# Nanobody design against a teleost thioredoxin

The starting design was a 117-residue nanobody modelled against thioredoxin from a teleost fish. All structures and outcomes here come from a structure prediction model, and real binding may differ.

Target sequence: MVLEIEDKAAFDNALKNAGDKLVVVDFTATWCGPCQTIGPYFKLLSEKPENKNVVFLKVDVDDAQDVAALCGISCMPTFHFYKNGKKVDEFSGSNQSKLEEKINSHK

Starting nanobody: EVQLVESGGGLVQTGGSLRLSCTASGSMSDLNAPGWYRQVPGTQYELVAGIKSKGRIKYEDSVKGRFTISRDNAKNTLYLQMNSLKPEDTGMYYCAGFNRSSNPMSWGQGTQVTVSS

Here is the predicted structure of the unmutated complex.
């Protein structure tokens, strides 16, 4: 299940509530073509049994402008990976294989 | 491409007011969810005020009731009216937003606001 994050408070709470779990954040926008291509795959990964202990967040940069600023997002799609409230990895672009590989390596 | 130019910054005493303007070289409507951001000493950029994609307005808690964001699409200008200024409002203020025709985010050059005690 993908949780939609609407502001900085919700983002901070999601990282806190994740505990030791990997948190993967999809920074996206509705007008972003590559974002719309990889978005369904991000949702698919969130629904896999092997990823049940991974937290999947979606941040629309136009709705959650404070989160995008906090995280230094300048292009989309961008994926951030958090553990214990700390960013441990990131990449930009709609690369499905890279997304799955980084989820598997950090979970 | 959209180029953004801020103006209206300056030195003002506590309790004073400033009106910041941001003029776009292209159409302001090409920026989705435009906003004002600031960098205060010792901090990263923070959103001060933004117009969300559906037209709703968001303010940082510390500026609510004191600052007002507005947009005039006919003049290609985004405004920030800053009232009851405090020394902690001192910083470089930028207008920014994501350009629908390009990716990455568009930023202005910034305008300095300094609030003396």
């Amino acid at each position: 299940m993908v949780l939609e994050i609407e502001d900085k408070a919700a983002f901070d709470n999601a990282l806190k509530n994740a505990g030791d779990k990997l948190v993967v954040v999809d920074f996206t926008a509705t007008w972003c073509g590559p974002c719309q291509t990889i978005g369904p795959y991000f949702k698919l990964l969130s629904e896999k049994p092997e990823n049940k202990n991974v937290v999947f967040l979606k941040v629309d940069v136009d709705d959650a402008q404070d989160v995008a600023a906090l995280c230094g997002i300048s292009c989309m799609p961008t994926f951030h990976f958090y553990k214990n409230g700390k960013k441990v990895d990131e990449f930009s672009g709609s690369n499905q294989s890279k997304l799955e590989e980084k989820i598997n390596s950090h979970k | 491409e959209v180029q953004l130019v801020e103006s209206g910054g300056g030195l003002v005493q506590t309790g004073g007011s400033l009106r910041l303007s941001c003029t776009a070289s292209g159409s302001m409507s090409d920026l989705n969810a435009p906003g004002w951001y600031r960098q205060v000493p010792g901090t990263q950029y923070e959103l001060v005020a933004g117009i969300k994609s559906k037209g709703r307005i968001k303010y940082e808690d510390s500026v609510k009731g004191r600052f007002t964001i507005s947009r005039d699409n006919a003049k290609n200008t985004l405004y920030l009216q800053m009232n009851s200024l405090k020394p902690e409002d001192t910083g470089m203020y930028y207008c920014a937003g994501f350009n629908r025709s390009s990716n990455p985010m568009s930023w202005g050059q910034g305008t300095q606001v300094t609030v003396s005690s």

Residues are numbered sequentially along each chain, without an antibody numbering scheme.

The nanobody covered two neighbouring patches of the target. On the polar patch, CDR1 residue N32 hydrogen-bonded to target D62 while also resting on target W31, and A33 lay against target D62 and Q65, with a backbone hydrogen bond to Q65. From CDR2, K52 hydrogen-bonded to the backbone of target D63, and K58 formed a salt bridge with target D66. Framework residues Y37 and L47 leaned on the target helix carrying Q65, D66 and A69.

CDR3 covered the more hydrophobic patch. F98 nestled among target W31, V61, S74 and M76, while N103 and M105 hydrogen-bonded to the backbone of the target's S74–M76 loop.

Each trial made a mutation in the incumbent, the best design up to that point, and was compared with it.

## 1. F98L

F98L, in CDR3, ranked lower than the incumbent. The phenylalanine had sat against target W31, V61, S74 and M76, and with leucine the model could not place the nanobody reliably. Leucine is hydrophobic too, but smaller and not flat, so it probably filled this site less well. F98 was kept.

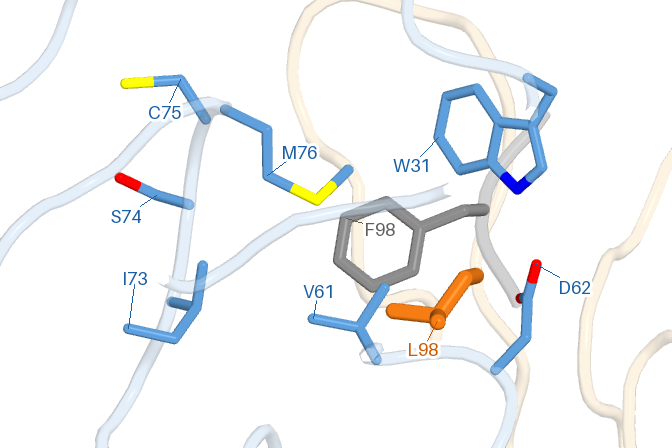
F98L near target W31, V61, S74 and M76, with the old side chain in gray, the new one in orange and target residues in blue. Dashes in these pictures mark polar contacts in a single prediction; a bond that most other predictions lack is treated as absent in the text.

## 2. K58N

The CDR2 mutation K58N ranked about level with the incumbent. The lysine's salt bridge to target D66 disappeared, and the shorter, neutral asparagine only grazed target Q65. The ion pair apparently contributed little, as is common where water competes for the charges. The mutation was not adopted.

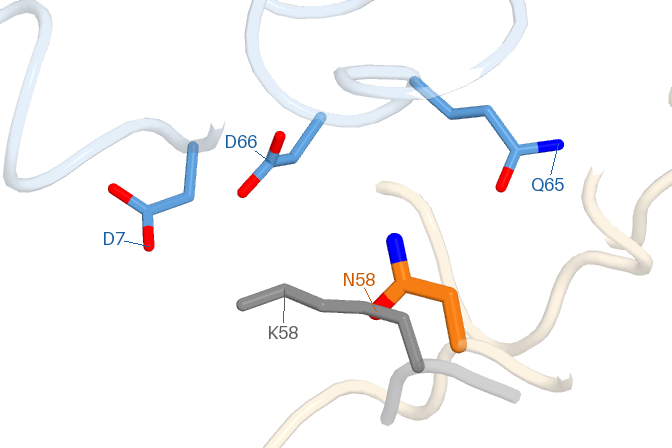
K58N with target D7, Q65 and D66.

## 3. P104L

P104L, in CDR3, made no real difference to the ranking. Proline had only brushed target S74, whereas leucine lay against target C75. Elsewhere in the loop, R100 reached target W31, F98 lost contact with target S74, and N103 met target C32 and exchanged its hydrogen bond to the target M76 backbone for one between the two backbones. The rearrangement brought no net benefit, and the incumbent stood.

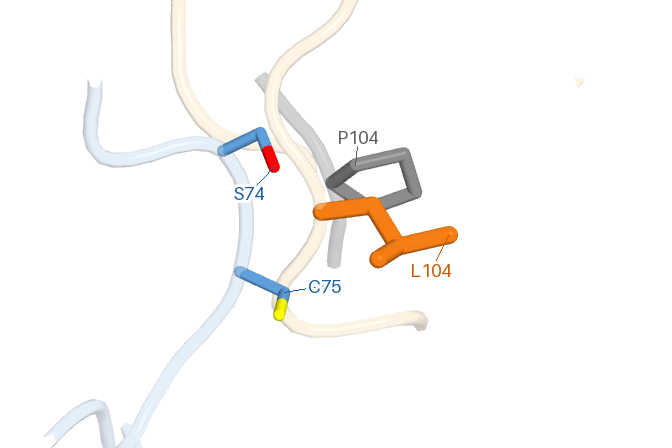
P104L beside target S74 and C75.

## 4. F98M

With F98M, the design ranked lower. The phenylalanine's contacts around target W31, V61 and M76 gave way to an uncertain binding position. Flexible methionine did not stand in for it any more than leucine had, suggesting that the site needs a rigid ring or its bulk, beyond hydrophobicity alone. F98 stayed.

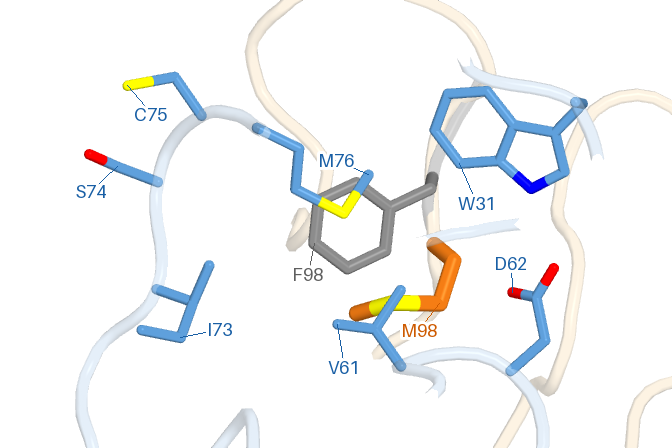
F98M among target W31, V61, S74 and M76.

## 5. N103I

N103I, in CDR3, ranked lower. Asparagine had rested on target C75 and hydrogen-bonded to the backbone of target M76, but the isoleucine variant had no dependable placement. Isoleucine's side chain cannot hydrogen-bond, and its branching near the backbone may have hindered a close approach to the target loop. N103 was retained.

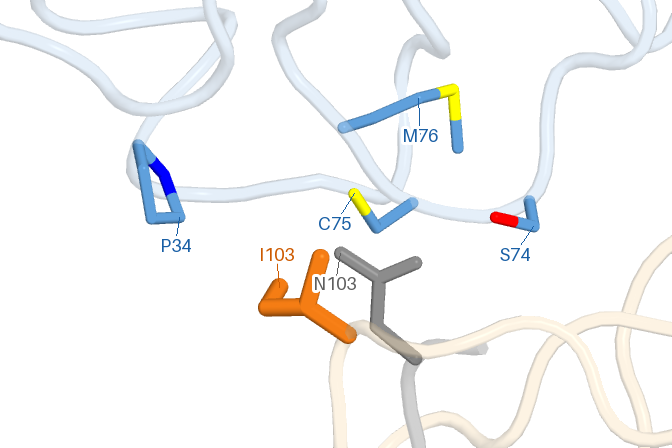
N103I near target P34, S74, C75 and M76.

## 6. G50Y

Mutating CDR2 with G50Y gave a lower-ranking design. Glycine had made only light contact with target Q65, and with tyrosine the model did not settle on an arrangement for the complex. The seemingly open space there may have been too small for a ring. The incumbent was unchanged.

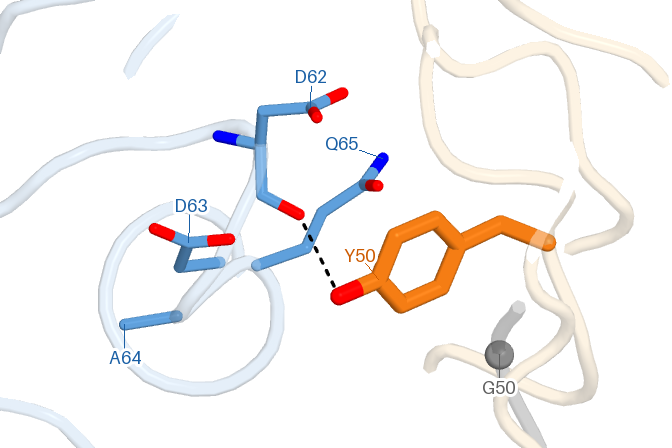
G50Y alongside target D62, D63, A64 and Q65.

## 7. G50V

G50V also ranked lower. Although valine is much smaller than tyrosine, the docking again became uncertain. Glycine's slight contact with target Q65 thus seemed to understate its role: it may leave room for Q65, or allow a backbone shape that the nanobody needs. G50 was kept.

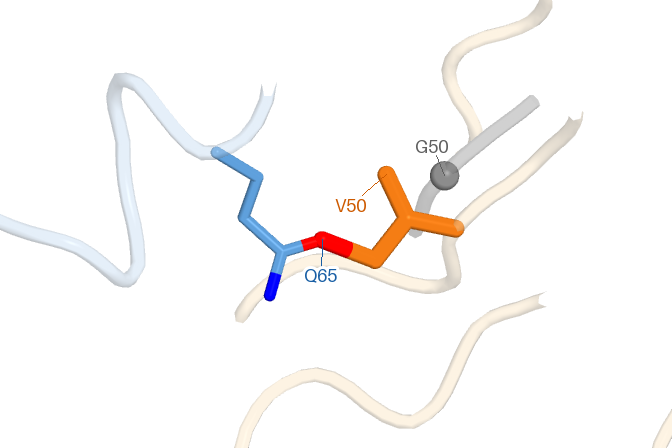
G50V facing target Q65.

## 8. A33S

A33S, in CDR1, left the ranking essentially unchanged. Serine preserved the backbone hydrogen bond to target Q65 and the contact with target D62. It added a hydrogen bond to D62 but no longer lay against Q65. A new polar contact has to pay for displacing water, which may be why nothing was gained. Alanine remained.

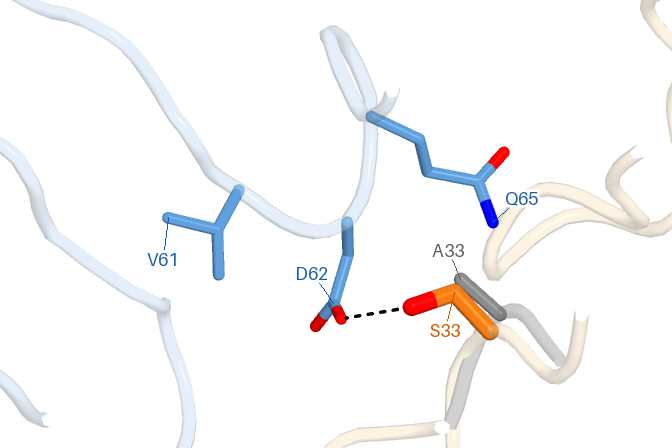
A33S with target V61, D62 and Q65.

## 9. P104R

P104R ranked higher and became the incumbent. Arginine lay against target C75, where proline had only skimmed target S74. As with leucine, binder R100 gained target W31, F98 lost target S74, and N103 gained target C32 and switched to backbone-to-backbone bonding with target M76.

Since leucine made the same contacts without improving the rank, they do not explain the gain. Arginine's charge or greater compatibility with water may have helped, though it formed no salt bridge with the target.

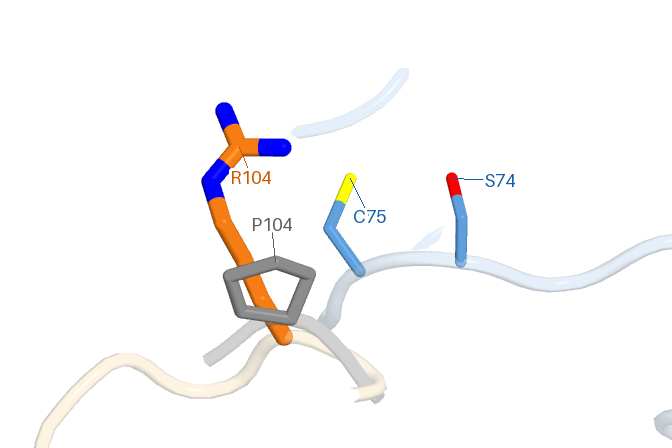
P104R beside target S74 and C75.

## 10. S53E

The CDR2 mutation S53E ranked roughly the same as the new incumbent. Serine had touched target D62 and hydrogen-bonded to target D63. Glutamate lost both interactions and put a negative charge close to D63. That would normally be unfavorable, and the contacts do not show why it was tolerated. Serine was kept.

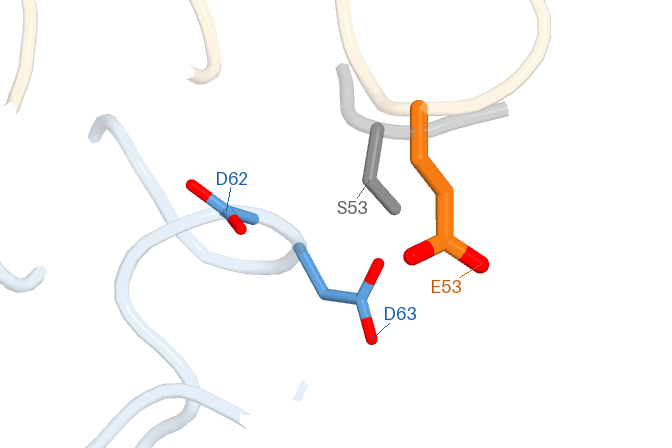
S53E next to target D62 and D63.

## 11. A33Q

A33Q ranked neither higher nor lower. Like serine, glutamine kept the contact with target D62 and the backbone hydrogen bond to target Q65, without alanine's close fit against Q65. The position seemed to work mainly through its backbone, which would explain its tolerance of different side chains. The incumbent stood.

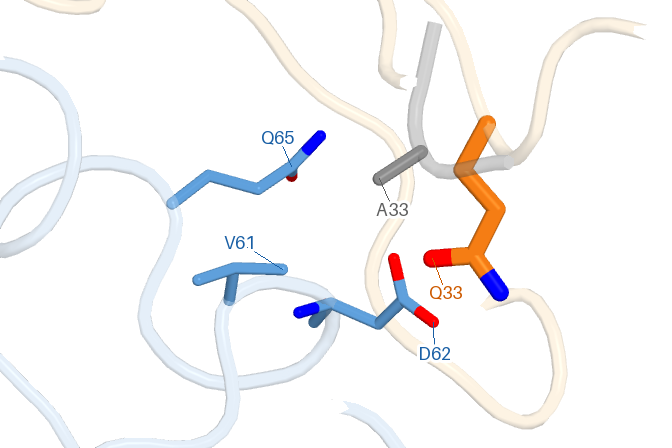
A33Q with target V61, D62 and Q65.

## 12. K52R

With K52R in CDR2, the ranking held about steady. Arginine did what lysine had done, lying against target D63 and hydrogen-bonding to its backbone. One long, positive side chain replaced another without adding an interaction, and the mutation was not carried forward.

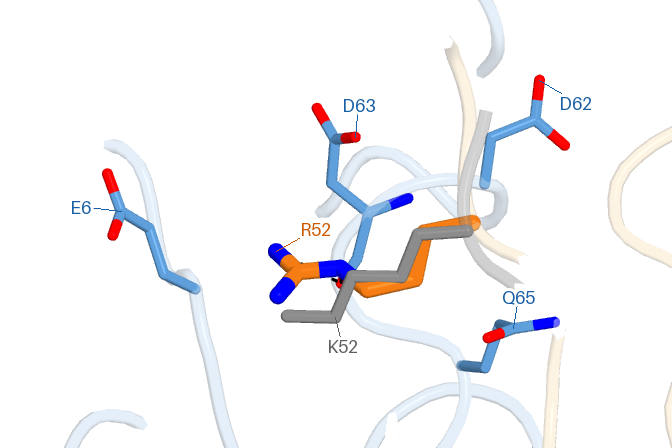
K52R near target E6, D62, D63 and Q65.

## 13. N103G

N103G ranked lower. Asparagine had pressed against target C32 and bonded backbone to backbone with target M76, whereas glycine made only glancing contacts with target W31, S74, C75 and M76. Binder F98 regained target S74, but R104 lost target C75. Even the backbone bond went, so asparagine probably helped hold CDR3 in a shape that neither glycine nor isoleucine supported. N103 stayed.

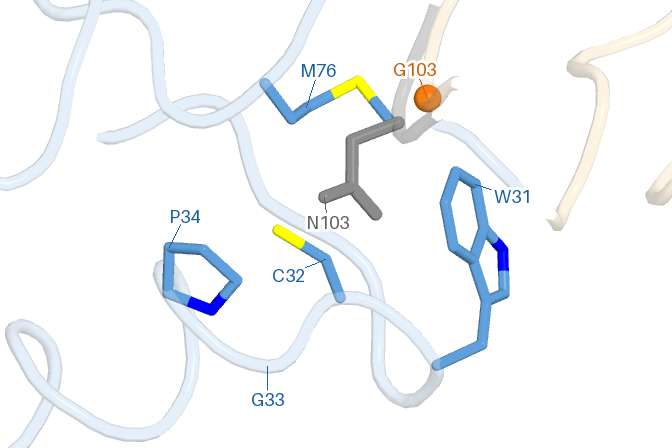
N103G near target W31, C32, G33, P34 and M76.

## 14. R100Y

R100Y, in CDR3, ranked far lower. Tyrosine lay against target W31, just as arginine had, so the contacts do not account for the drop. Losing the positive charge or introducing a stiff ring may have been responsible. The mutation was discarded.

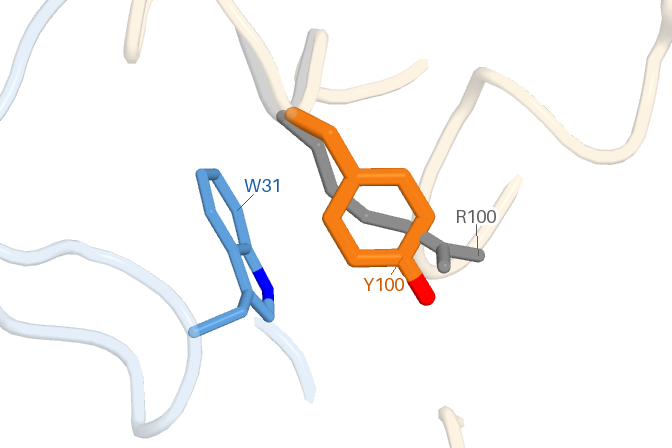
R100Y beside target W31.

## 15. K58T

K58T came out about even with the incumbent. Like asparagine before it, threonine gave up the salt bridge with target D66 and only brushed target Q65. This strengthened the inference that the ion pair was dispensable at this stage. With nothing gained, K58 remained.

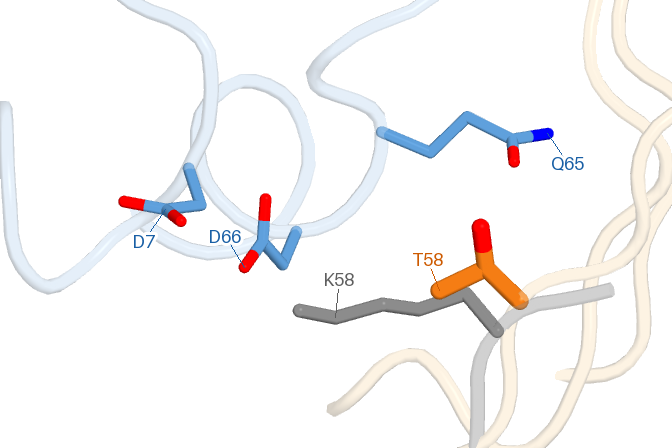
K58T with target D7, Q65 and D66.

## 16. G50I

The design with G50I ranked far lower. Glycine's faint contact with target Q65 again gave way to a complex that the model could not position reliably. Tyrosine, valine and isoleucine had all fared poorly, consistent with little room for a bulky side chain here. Glycine stayed.

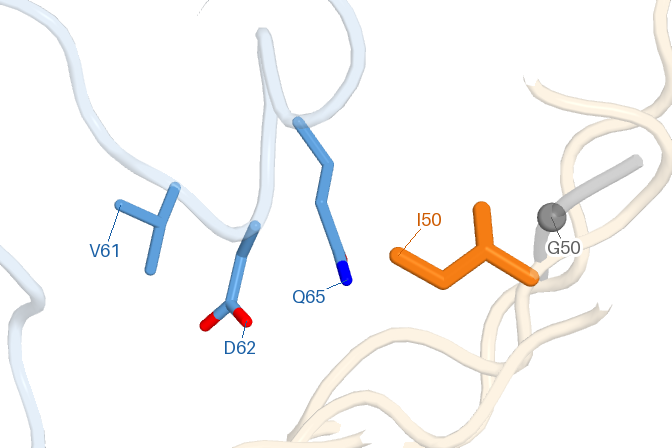
G50I near target V61, D62 and Q65.

## 17. R100K

R100K ranked higher and replaced the incumbent. Arginine had rested on target W31, but lysine made no consistent contact with the target. Elsewhere, binder S53 gained backbone and side-chain hydrogen bonds to target D62, and N103 settled against target M76. A33 no longer lay against target D62 and Q65, and K52 lost its hydrogen bond to the backbone of target D63.

The benefit was probably indirect, through a small shift in how the nanobody sat. Together with the tyrosine result, it suggested that a flexible, positive side chain mattered more here than touching target W31.

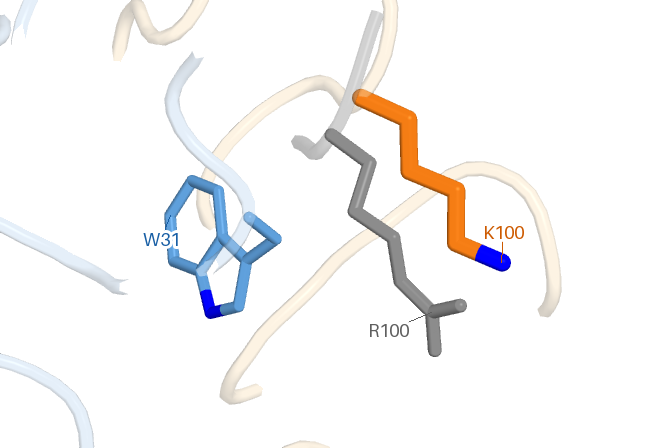
R100K with target W31.

## 18. K52H

K52H ranked far higher and was carried forward. In the incumbent, lysine lay against target D62 and D63 and formed a salt bridge with D63. Histidine touched both aspartates too, but made a hydrogen bond to D63 instead. Binder R56 now formed a salt bridge with D63, and K58 gained a hydrogen bond to that residue's backbone.

The compact ring may have let CDR2 gather more closely around target D63, which the long lysine and arginine side chains had not done.

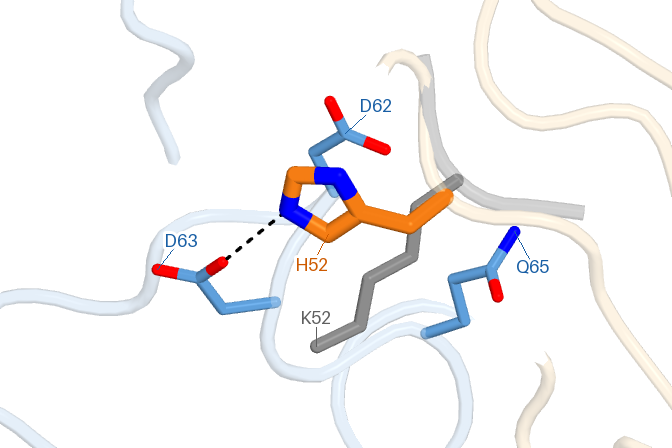
K52H with target D62, D63 and Q65.

## The final design

The best design combined K52H, R100K and P104R. It ranked far higher than the starting nanobody, and its interface was predicted with confidence.

Final nanobody: EVQLVESGGGLVQTGGSLRLSCTASGSMSDLNAPGWYRQVPGTQYELVAGIHSKGRIKYEDSVKGRFTISRDNAKNTLYLQMNSLKPEDTGMYYCAGFNKSSNRMSWGQGTQVTVSS

The framework still rested on the target's Q65–A69 stretch. At the edge of the site, binder E60 formed a salt bridge with target K8, and K58 also hydrogen-bonded to the backbone of target E6.

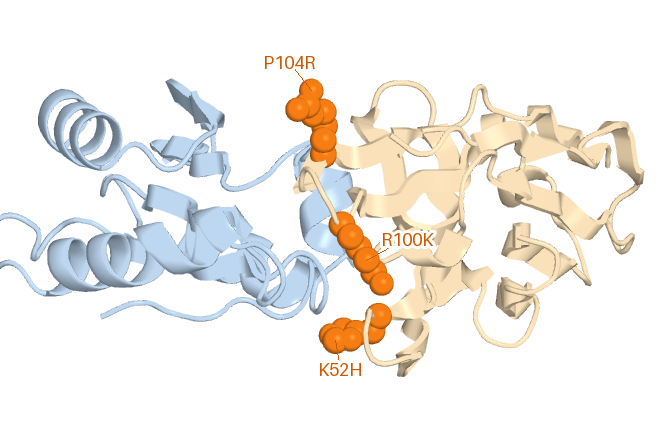
The final complex, with the target in pale blue, the nanobody in pale orange and the side chains that differ from the start as orange spheres.

## What this target wants from a binder

On the hydrophobic patch, the predictions favor phenylalanine at binder position 98, set against target W31, V61 and M76. They also favor asparagine at 103, with the backbones of N103 and M105 paired to target M76 and S74. Nearby, lysine was preferred at 100 and arginine at 104, though neither formed a salt bridge with the target.

At target D62 and D63, the predictions favor a compact histidine at binder position 52, with S53 hydrogen-bonding to D62 and R56 supplying the countercharge to D63. Glycine was preferred at 50, next to target Q65. Positions 33, 53 and 58 tolerated the polar replacements tried, although only before the last two improvements reshaped their contacts.

The changes predicted to do harm were bulky side chains at 50, leucine or methionine at 98, tyrosine at 100, and isoleucine or glycine at 103.